# Antibody Fv mutants against dynein light chain roadblock

Target, dynein light chain roadblock: QAEVEETLKRLQSQKGVQGIIVVNTEGIPIKSTMDNSTTTQYANLMHNFILKARSTVREIDPQNDLTFLRIRSKKNEIMVAPDKDYFLIVIQNPTE

Starting Fv, with VH and VL each numbered sequentially: VH: EVQLVESGGVLVKPGGSLKLSCAASGFTDTIYEESWVRQTPEKRLEWVATINSIGDNIYYTDDVKGRFTVSRDNARNNLFLQMSHLRSEDTGIYYCSRDLIIPTHVFWGRGTTLTVSS VL: DIQMTQSPTSLSVSVGETVTITCRISENVDHFVAWYQQKEGKSPQLLVYAASNLADGVPSRFSGSGSGTQYSLKINSLQSEDFGNYYCQHDDPSSSTFGGGTKVEIK

Here is the predicted structure of the unmutated complex.
């Protein structure tokens, strides 16, 4: 996935990353750079969003598939990207 | 094919200093963490230090703080462990390991042996 | 300080037997527990991550389980290549701890 790989490449070159969480297809965290309570909160909440986003993209065009979801707020930006058997959740500063 | 190779382990007297190296080759990943893990003569595994690929998150086990410094040369894909004030309990096999963002595998080197003895 | 108590410290078993190794941890660690195998003269190899997920290439006779303060590694129908040392590990963003190890050897 070019967007996921490009995002990962930008993360290496940028210092605005607050956290990275990897979850499996069931929404269970399998890797995190953040404390356990923060990890659980983001994983649970973003699981709901990405499931709905994925179904919406597919319902509009069944031959399409979600490549990533980006949520920008005053204090951060949350990127969620599917990658085969897992989802990558990145929390980063909004100025980038 | 990917490879991690440690080097620099020798016999050193207590109080001495030494720098260990870990050369990484064949990796294409841009986000990862690397660690030093040592194995004592009693076969216990002890985590020593971790540094992320950017180099801005660095952690040490308590008993090496102030004595050991981990660093990376990203251009050459080398990991280092600078050690000072070595003690007999620092004796062991020092491995480097690489944890990728997708945690289905951890890569290990073959280890380099440090002996701290009079 | 997180303390990890691994038991048993050694096992003498025959090929075909089922082995269970346990790891008790002084604090609830939210399932970020890994299991490693180390054969004589080799570096450690990851078997299980996040309590119950098999690492790439690990045979299905291995399984991990547990939550909270107690975790287990099970080897069903042990094979001759499974003899060696086994370690549990807890990993969090700023530290890591290994269990004391379990030697699995031929009866």
């Amino acid at each position: 996935q070019a967007e996921v790989e490009e995002t990962l490449k930008r993360l290496q070159s940028q210092k605005g990353v607050q956290g990275i969480i990897v979850v499996n297809t069931e929404g269970i965290p399998i890797k995190s750079t953040m404390d356990n309570s923060t990890t659980t909160q983001y994983a649970n909440l973003m699981h709901n969003f990405i499931l709905k986003a994925r179904s919406t993209v597919r319902e509009i065009d069944p031959q399409n598939d979600l490549t990533f979801l980006r949520i920008r707020s005053k204090k951060n930006e949350i990127m969620v990207a599917p990658d085969k058997d897992y989802f990558l959740i990145v929390i980063q500063n909004p100025t980038e | 094919e990917v490879q991690l190779v440690e080097s620099g382990g020798v016999l050193v007297k207590p109080g001495g200093s030494l720098k260990l190296s870990c050369a990484a080759s064949g990796f294409t990943d841009t986000i990862y963490e690397e660690s030093w893990v040592r194995q004592t003569p009693e076969k216990r595994l002890e985590w020593v230090a971790t540094i992320n690929s950017i180099g801005d998150n660095i952690y040490y086990t308590d008993d090496v703080k102030g004595r050991f410094t981990v660093s990376r040369d990203n251009a050459r894909n080398n990991l280092f462990l600078q050690m000072s004030h070595l003690r007999s309990e620092d004796t062991g096999i020092y491995y480097c390991s690489r944890d990728l963002i997708i945690p289905t595998h951890v890569f290990w080197g073959r280890g380099t042996t440090l002996t701290v003895s009079s | 300080d997180i303390q990890m108590t691994q038991s048993p410290t050694s096992l003498s078993v025959s090929v075909g037997e089922t082995v269970t190794i346990t790891c008790r941890i002084s604090e609830n660690v939210d399932h970020f527990v890994a299991w490693y195998q180390q054969k004589e003269g080799k570096s450690p190899q990851l078997l299980v991550y996040a309590a119950s997920n098999l690492a790439d290439g690990v045979p299905s006779r291995f399984s991990g389980s547990g939550s909270g303060t107690q975790y287990s590694l099970k080897i069903n129908s042990l094979q001759s290549e499974d003899f060696g040392n086994y370690y549990c590990q807890h990993d969090d963003p700023s530290s890591s701890t290994f269990g004391g190890g379990t030697k699995v050897e031929i009866k």

All structures and binding outcomes are predictions from modeled complexes, not measurements.

## Mutant 1

With VL Tyr49→Trp, the Fv is predicted to associate less readily than the starting design. This framework tyrosine packs against target Ile30, and the larger indole may not fit there, although the mutant's pose is too uncertain to tell.

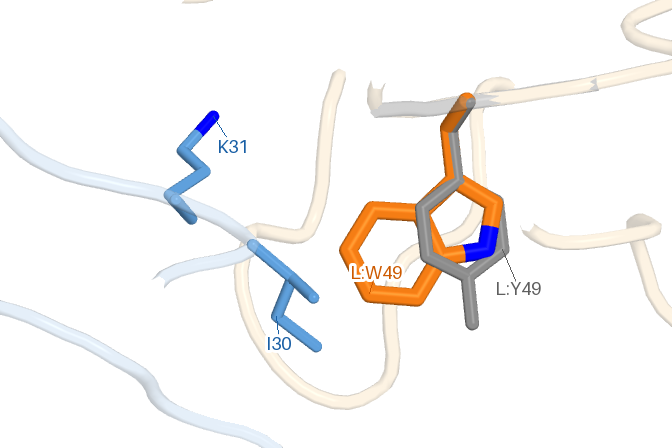
VL Tyr49→Trp overlaid on the earlier pose near target Ile30 and Lys31, with the old side chain gray, the new one orange and target residues blue. Throughout, dashed lines are the polar contacts of just the one model drawn; only those that persist from model to model count as bonds in the text.

## Mutant 2

The model says VL Asp30→Gln with VL Phe32→Asn greatly weakens the interface. In CDR-L1, Asp30 rests against target Asn36, while Phe32 covers target Pro29, Ile30 and Lys31. No reliable pose emerges. Losing the ring's nonpolar surface is a plausible cause, but the swaps are not separated.

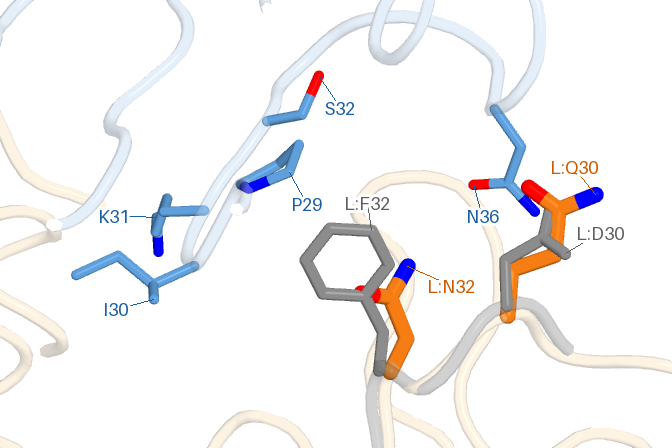
VL Phe32→Asn and Asp30→Gln overlaid on the earlier pose near target Pro29, Ile30, Lys31 and Asn36.

## Mutant 3

Much weaker binding is computed for VL His31→Leu with VL Phe32→Tyr. His31 hydrogen-bonds to the backbone of target Pro29, which a leucine side chain cannot do, and tyrosine adds a hydroxyl to a packed ring. Either could contribute, and the new contacts are unresolved.

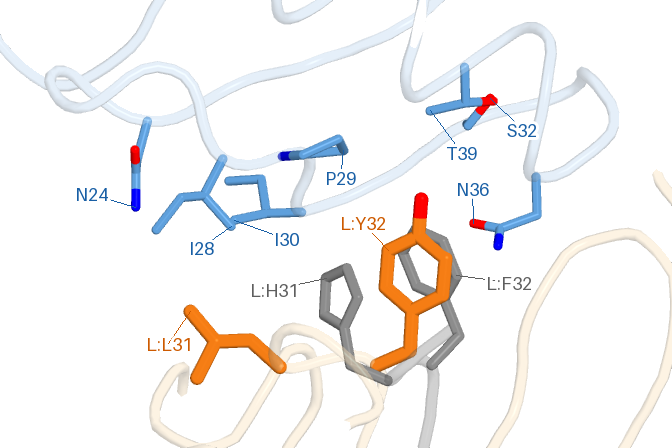
VL Phe32→Tyr and His31→Leu near target Ile28, Pro29 and Ile30.

## Mutant 4

If we introduce VH Ile54→Met, we expect looser binding. This CDR-H2 isoleucine only grazes target Gln12, and the mutant cannot be placed with confidence, so the contacts do not explain the loss.

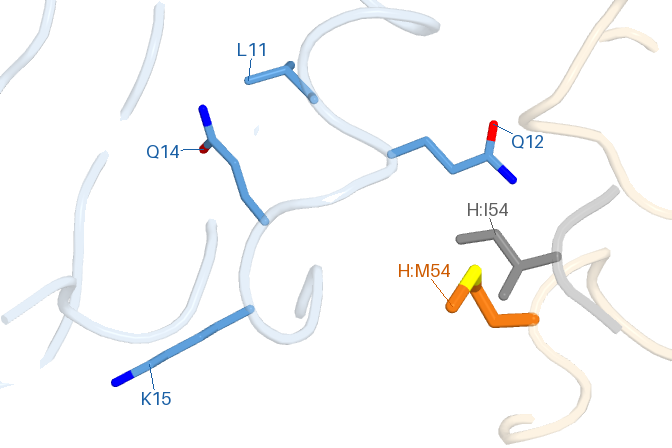
VH Ile54→Met near target Gln12 and Gln14.

## Mutant 5

The mutant combining VH Asp99→Leu, VH Ile102→Arg, VL Phe32→Leu and VL Pro93→Thr is predicted to associate far less readily. In CDR-H3, Asp99 brushes target Lys31, and Ile102 packs against target Val22 and Tyr86. Pro93 of CDR-L3 lies on target Thr33 and Met34. Putting a charge on a hydrophobic patch while removing the Phe32 ring could be costly, but no dependable pose shows which swap matters.

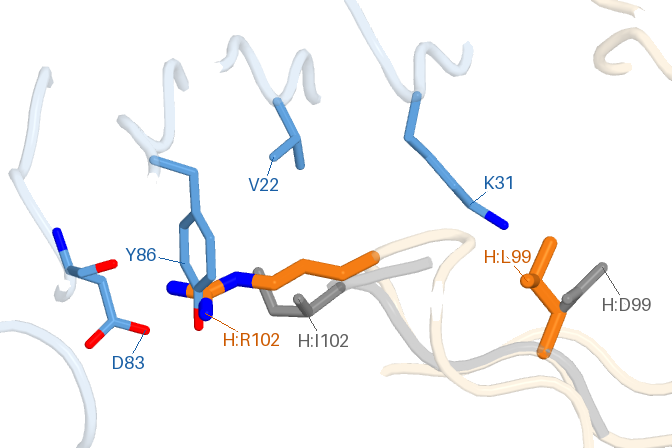
VH Ile102→Arg and Asp99→Leu overlaid on the earlier pose near target Val22, Lys31, Asp83 and Tyr86.

## Mutant 6

According to the model, VL Ala50→Leu severely weakens the interface. The CDR-L2 alanine sits directly against target Ile30. The mutant's placement is uncertain, but this single swap suggests room for a methyl group and little more.

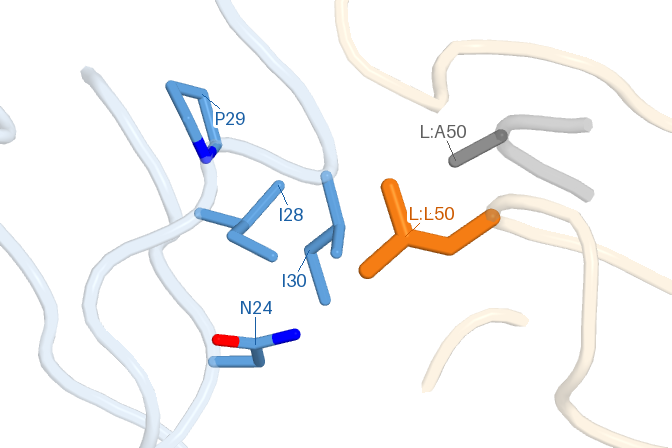
VL Ala50→Leu near target Pro29 and Ile30.

## Mutant 7

The computation for VL Asp30→Gly gives tighter binding. Glycine keeps only a glancing contact with target Asn36, but VL His31 now packs against target Pro29 and VL Phe32 gains target Ser32. Removing the side chain may let CDR-L1 settle closer. This mutant becomes the working design.

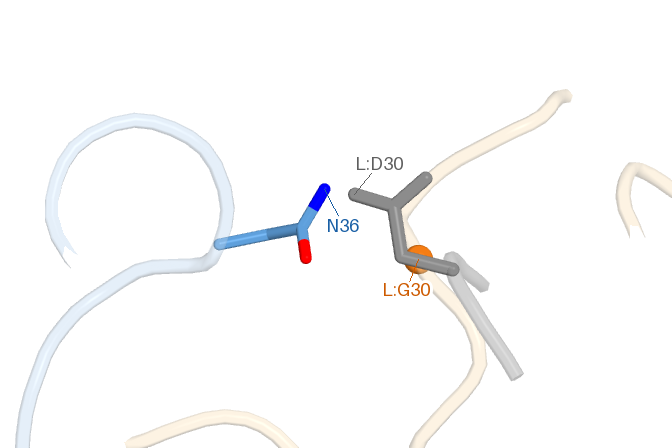
VL Asp30→Gly beside target Asn36.

## Mutant 8

Introducing VH Pro103→Phe with VL Gly30→Tyr is expected to loosen binding sharply. In the working design, Pro103 of CDR-H3 has no stable target contact, and Gly30 just reaches target Asn36. The pose is unresolved, though tyrosine could undo the close approach that glycine seems to allow.

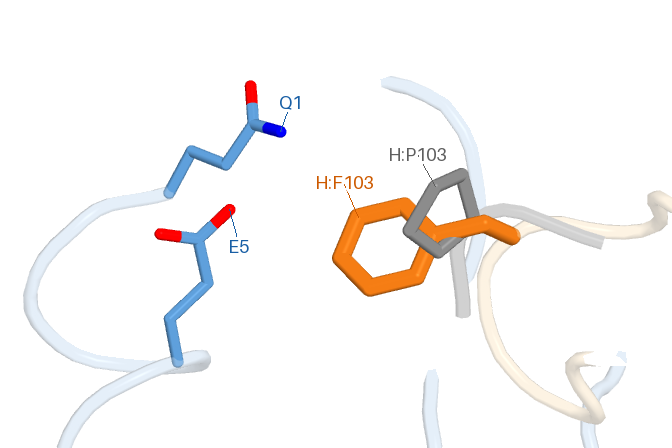
VH Pro103→Phe with target Gln1 and Glu5.

## Mutant 9

With VH Tyr32→Gln and VH Pro103→Gly, predicted association falls far below that of the working design. Tyr32 of CDR-H1 only skims target Gln12, Pro103 makes no lasting contact, and the mutant has no trustworthy pose. Direct contacts do not explain the drop; altered loop shape is one possibility.

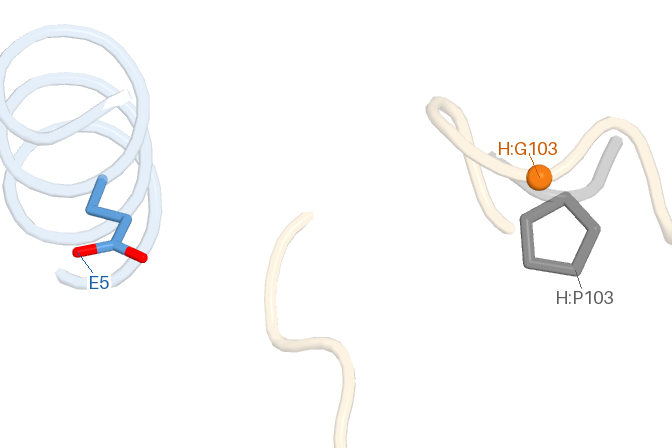
VH Pro103→Gly with target Glu5.

## Mutant 10

The model says VL Gly30→Arg, Tyr49→Phe, Asn53→Trp and Pro93→Ser together weaken the interface greatly. Beforehand, Tyr49 packs against target Ile30, Asn53 of CDR-L2 grazes it, and Pro93 spans target Thr33 to Asp35. Added bulk at positions 30 and 53 or lost proline packing could contribute, but the mutant cannot be positioned reliably.

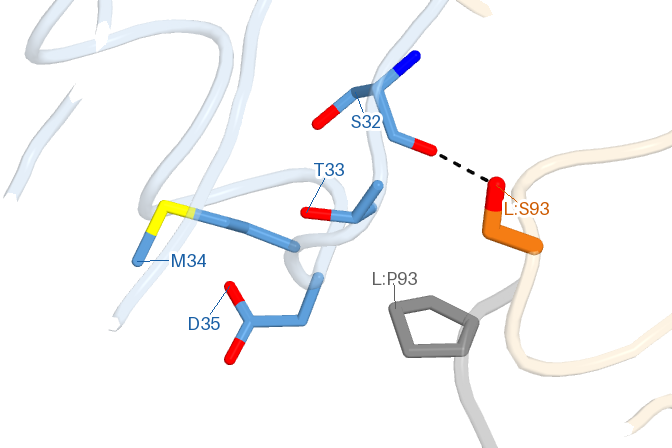
VL Pro93→Ser near target Thr33, Met34 and Asp35.

## Mutant 11

Tighter binding is computed for VH Glu33→Leu with VH Ser53→Asn. Glu33 of CDR-H1 has no steady contact, whereas leucine packs against target Thr33, whose methyl group suits a nonpolar partner. Position 53 in CDR-H2 trades a light touch on target Gln12 for one on Gln14.

The pose also shifts. VH Ile101 moves from target Leu8 to Thr33, VH Ile102 gains target Leu88 and VH Thr104 gains target Lys31, while VL Phe32 leaves target Ile30 and Lys31. The benefit may come from this repacking and cannot be assigned to one swap. Both enter the working design.

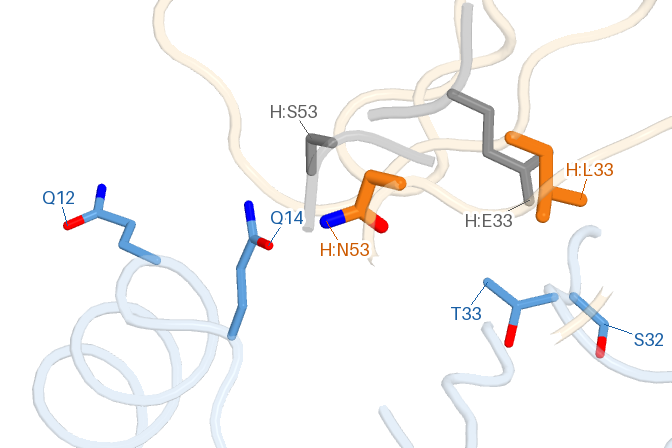
VH Glu33→Leu and Ser53→Asn near target Gln12, Gln14 and Thr33.

## Mutant 12

If we introduce VH Ile54→Asn, VH Pro103→Thr, VL Asn53→Tyr and VL Ser96→Trp, we expect tighter binding. Where asparagine only grazes target Ile30, VL Tyr53 packs against it and hydrogen-bonds to target Asn24. This is a plausible source of the gain, though it is not isolated.

VH position 54 gives up packing on target Gln14 and brushes Val17. Neither VH 103 nor VL 96 holds a steady target contact before or after. VH Ile102 exchanges target Val22 for Ile20, VH Ile101 leaves target Lys31, and VL Asp92 loses a hydrogen bond to target Asn36. All four swaps join the working design.

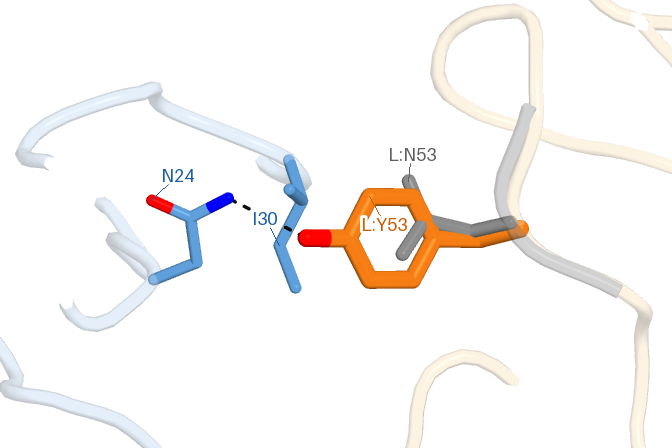
VL Asn53→Tyr beside target Asn24 and Ile30.

## Mutant 13

The mutant with VH Asp29→Leu, VH Ile102→Phe, VL Phe32→Leu and VL Tyr49→Phe is predicted to associate less readily. Leu29 in CDR-H1 adds packing on target Gln12, and Phe49 retains target Ile30 and Lys31. However, Phe102 keeps target Leu8 while losing Ile20 and Leu88, suggesting that a flat ring fits this patch less well than isoleucine. Leu32 meets target Ile30 in place of Pro29, Asn36 and Thr39. Contacts from VH Thr104 to target Lys31 and from the VL Asp91 backbone to target Asn36 also disappear.

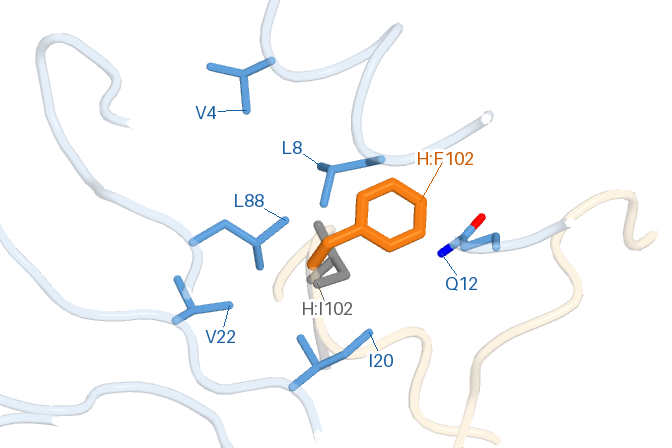
VH Ile102→Phe near target Leu8, Ile20 and Leu88.

## Mutant 14

In the model, VH Asp29→Thr with VL Pro93→Ser greatly weakens the interface. Thr29 gains packing on target Glu5. Ser93 hydrogen-bonds to the backbone of target Met34 and Asp35 and still packs against Met34, but loses Thr33. VL His90 and Asp91 lose their hydrogen bonds to target Asn36, although the VL Val29 backbone gains one. VL Phe32 regains target Ile30 and Lys31, while VL Tyr49 leaves Lys31. Proline's rigidity may hold CDR-L3 in a shape that the new bonds cannot make up for.

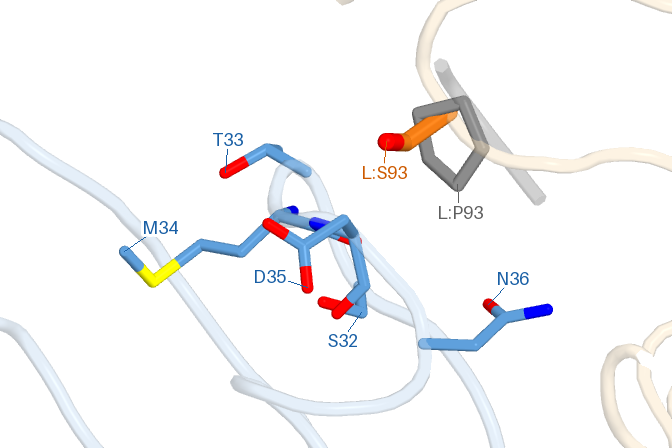
VL Pro93→Ser near target Thr33, Met34, Asp35 and Asn36.

## Mutant 15

Much weaker binding is computed for VH Asp29→Pro, VH Asp99→Tyr, VL Tyr49→Phe and VL Tyr53→Phe. Tyr99 replaces a salt bridge to target Lys31 with packing alone. Both phenylalanines keep target Ile30, but Phe53 lacks the hydroxyl that bonds to target Asn24, and Phe49 loses target Lys31. Pro29 merely brushes target Gln12. VH Ile101 gains target Lys31 as VH Thr104 loses it, and VH Ile102 leaves target Ile20. The lost polar interactions are likely contributors.

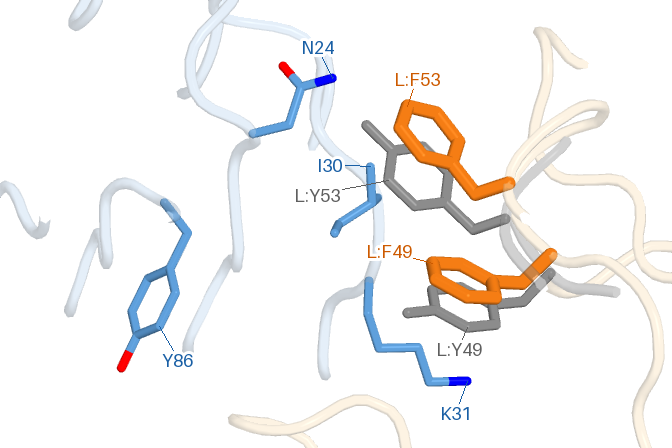
VL Tyr53→Phe and Tyr49→Phe near target Asn24, Ile30 and Lys31.

## What the predictions favor

The best design is mutant 12, carrying VH Leu33, Asn53, Asn54 and Thr103 with VL Gly30, Tyr53 and Trp96. It is predicted to bind far better than the start, with moderate confidence in its interface.

Final sequence: VH: EVQLVESGGVLVKPGGSLKLSCAASGFTDTIYLESWVRQTPEKRLEWVATINNNGDNIYYTDDVKGRFTVSRDNARNNLFLQMSHLRSEDTGIYYCSRDLIITTHVFWGRGTTLTVSS VL: DIQMTQSPTSLSVSVGETVTITCRISENVGHFVAWYQQKEGKSPQLLVYAASYLADGVPSRFSGSGSGTQYSLKINSLQSEDFGNYYCQHDDPSSWTFGGGTKVEIK

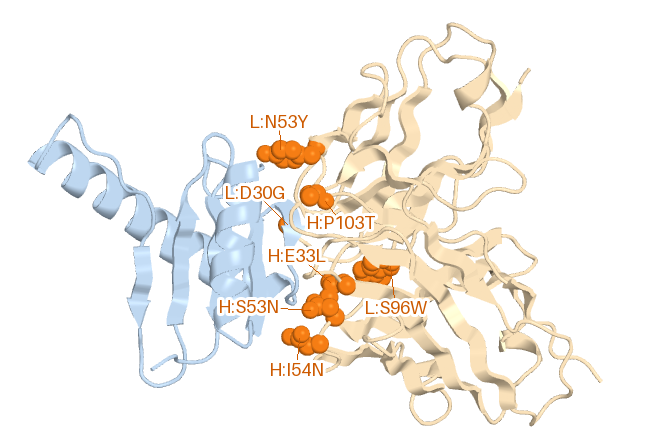
The final complex, with the target pale blue, the Fv pale orange and side chains that differ from the start as orange spheres.

The predictions favor branched aliphatic residues on the target's nonpolar surfaces: VH Ile31 on Ile20, VH Ile102 on Leu8, Ile20 and Leu88, and VH Leu33 and Ile101 on Thr33. Target Ile30 suits a small VL Ala50 alongside VL Tyr49 and Tyr53. Target Pro29 takes the rings of VL His31 and Phe32, preceded by glycine at VL 30, and target Thr33 and Met34 take VL Pro93.

Polar partners complete the modeled interface: VH Asp99 for target Lys31, VH Thr30 for target Gln12, VL Tyr53 for target Asn24, VL His31 for the target Pro29 backbone, and VL residues 90 to 92 for target Asn36.

Single swaps argue against tryptophan at VL 49, leucine at VL 50 and methionine at VH 54. Combined swaps argue, less directly, against large side chains at VL 30 and against replacing VL Phe32, VL Pro93, VH Asp99 or VH Ile102.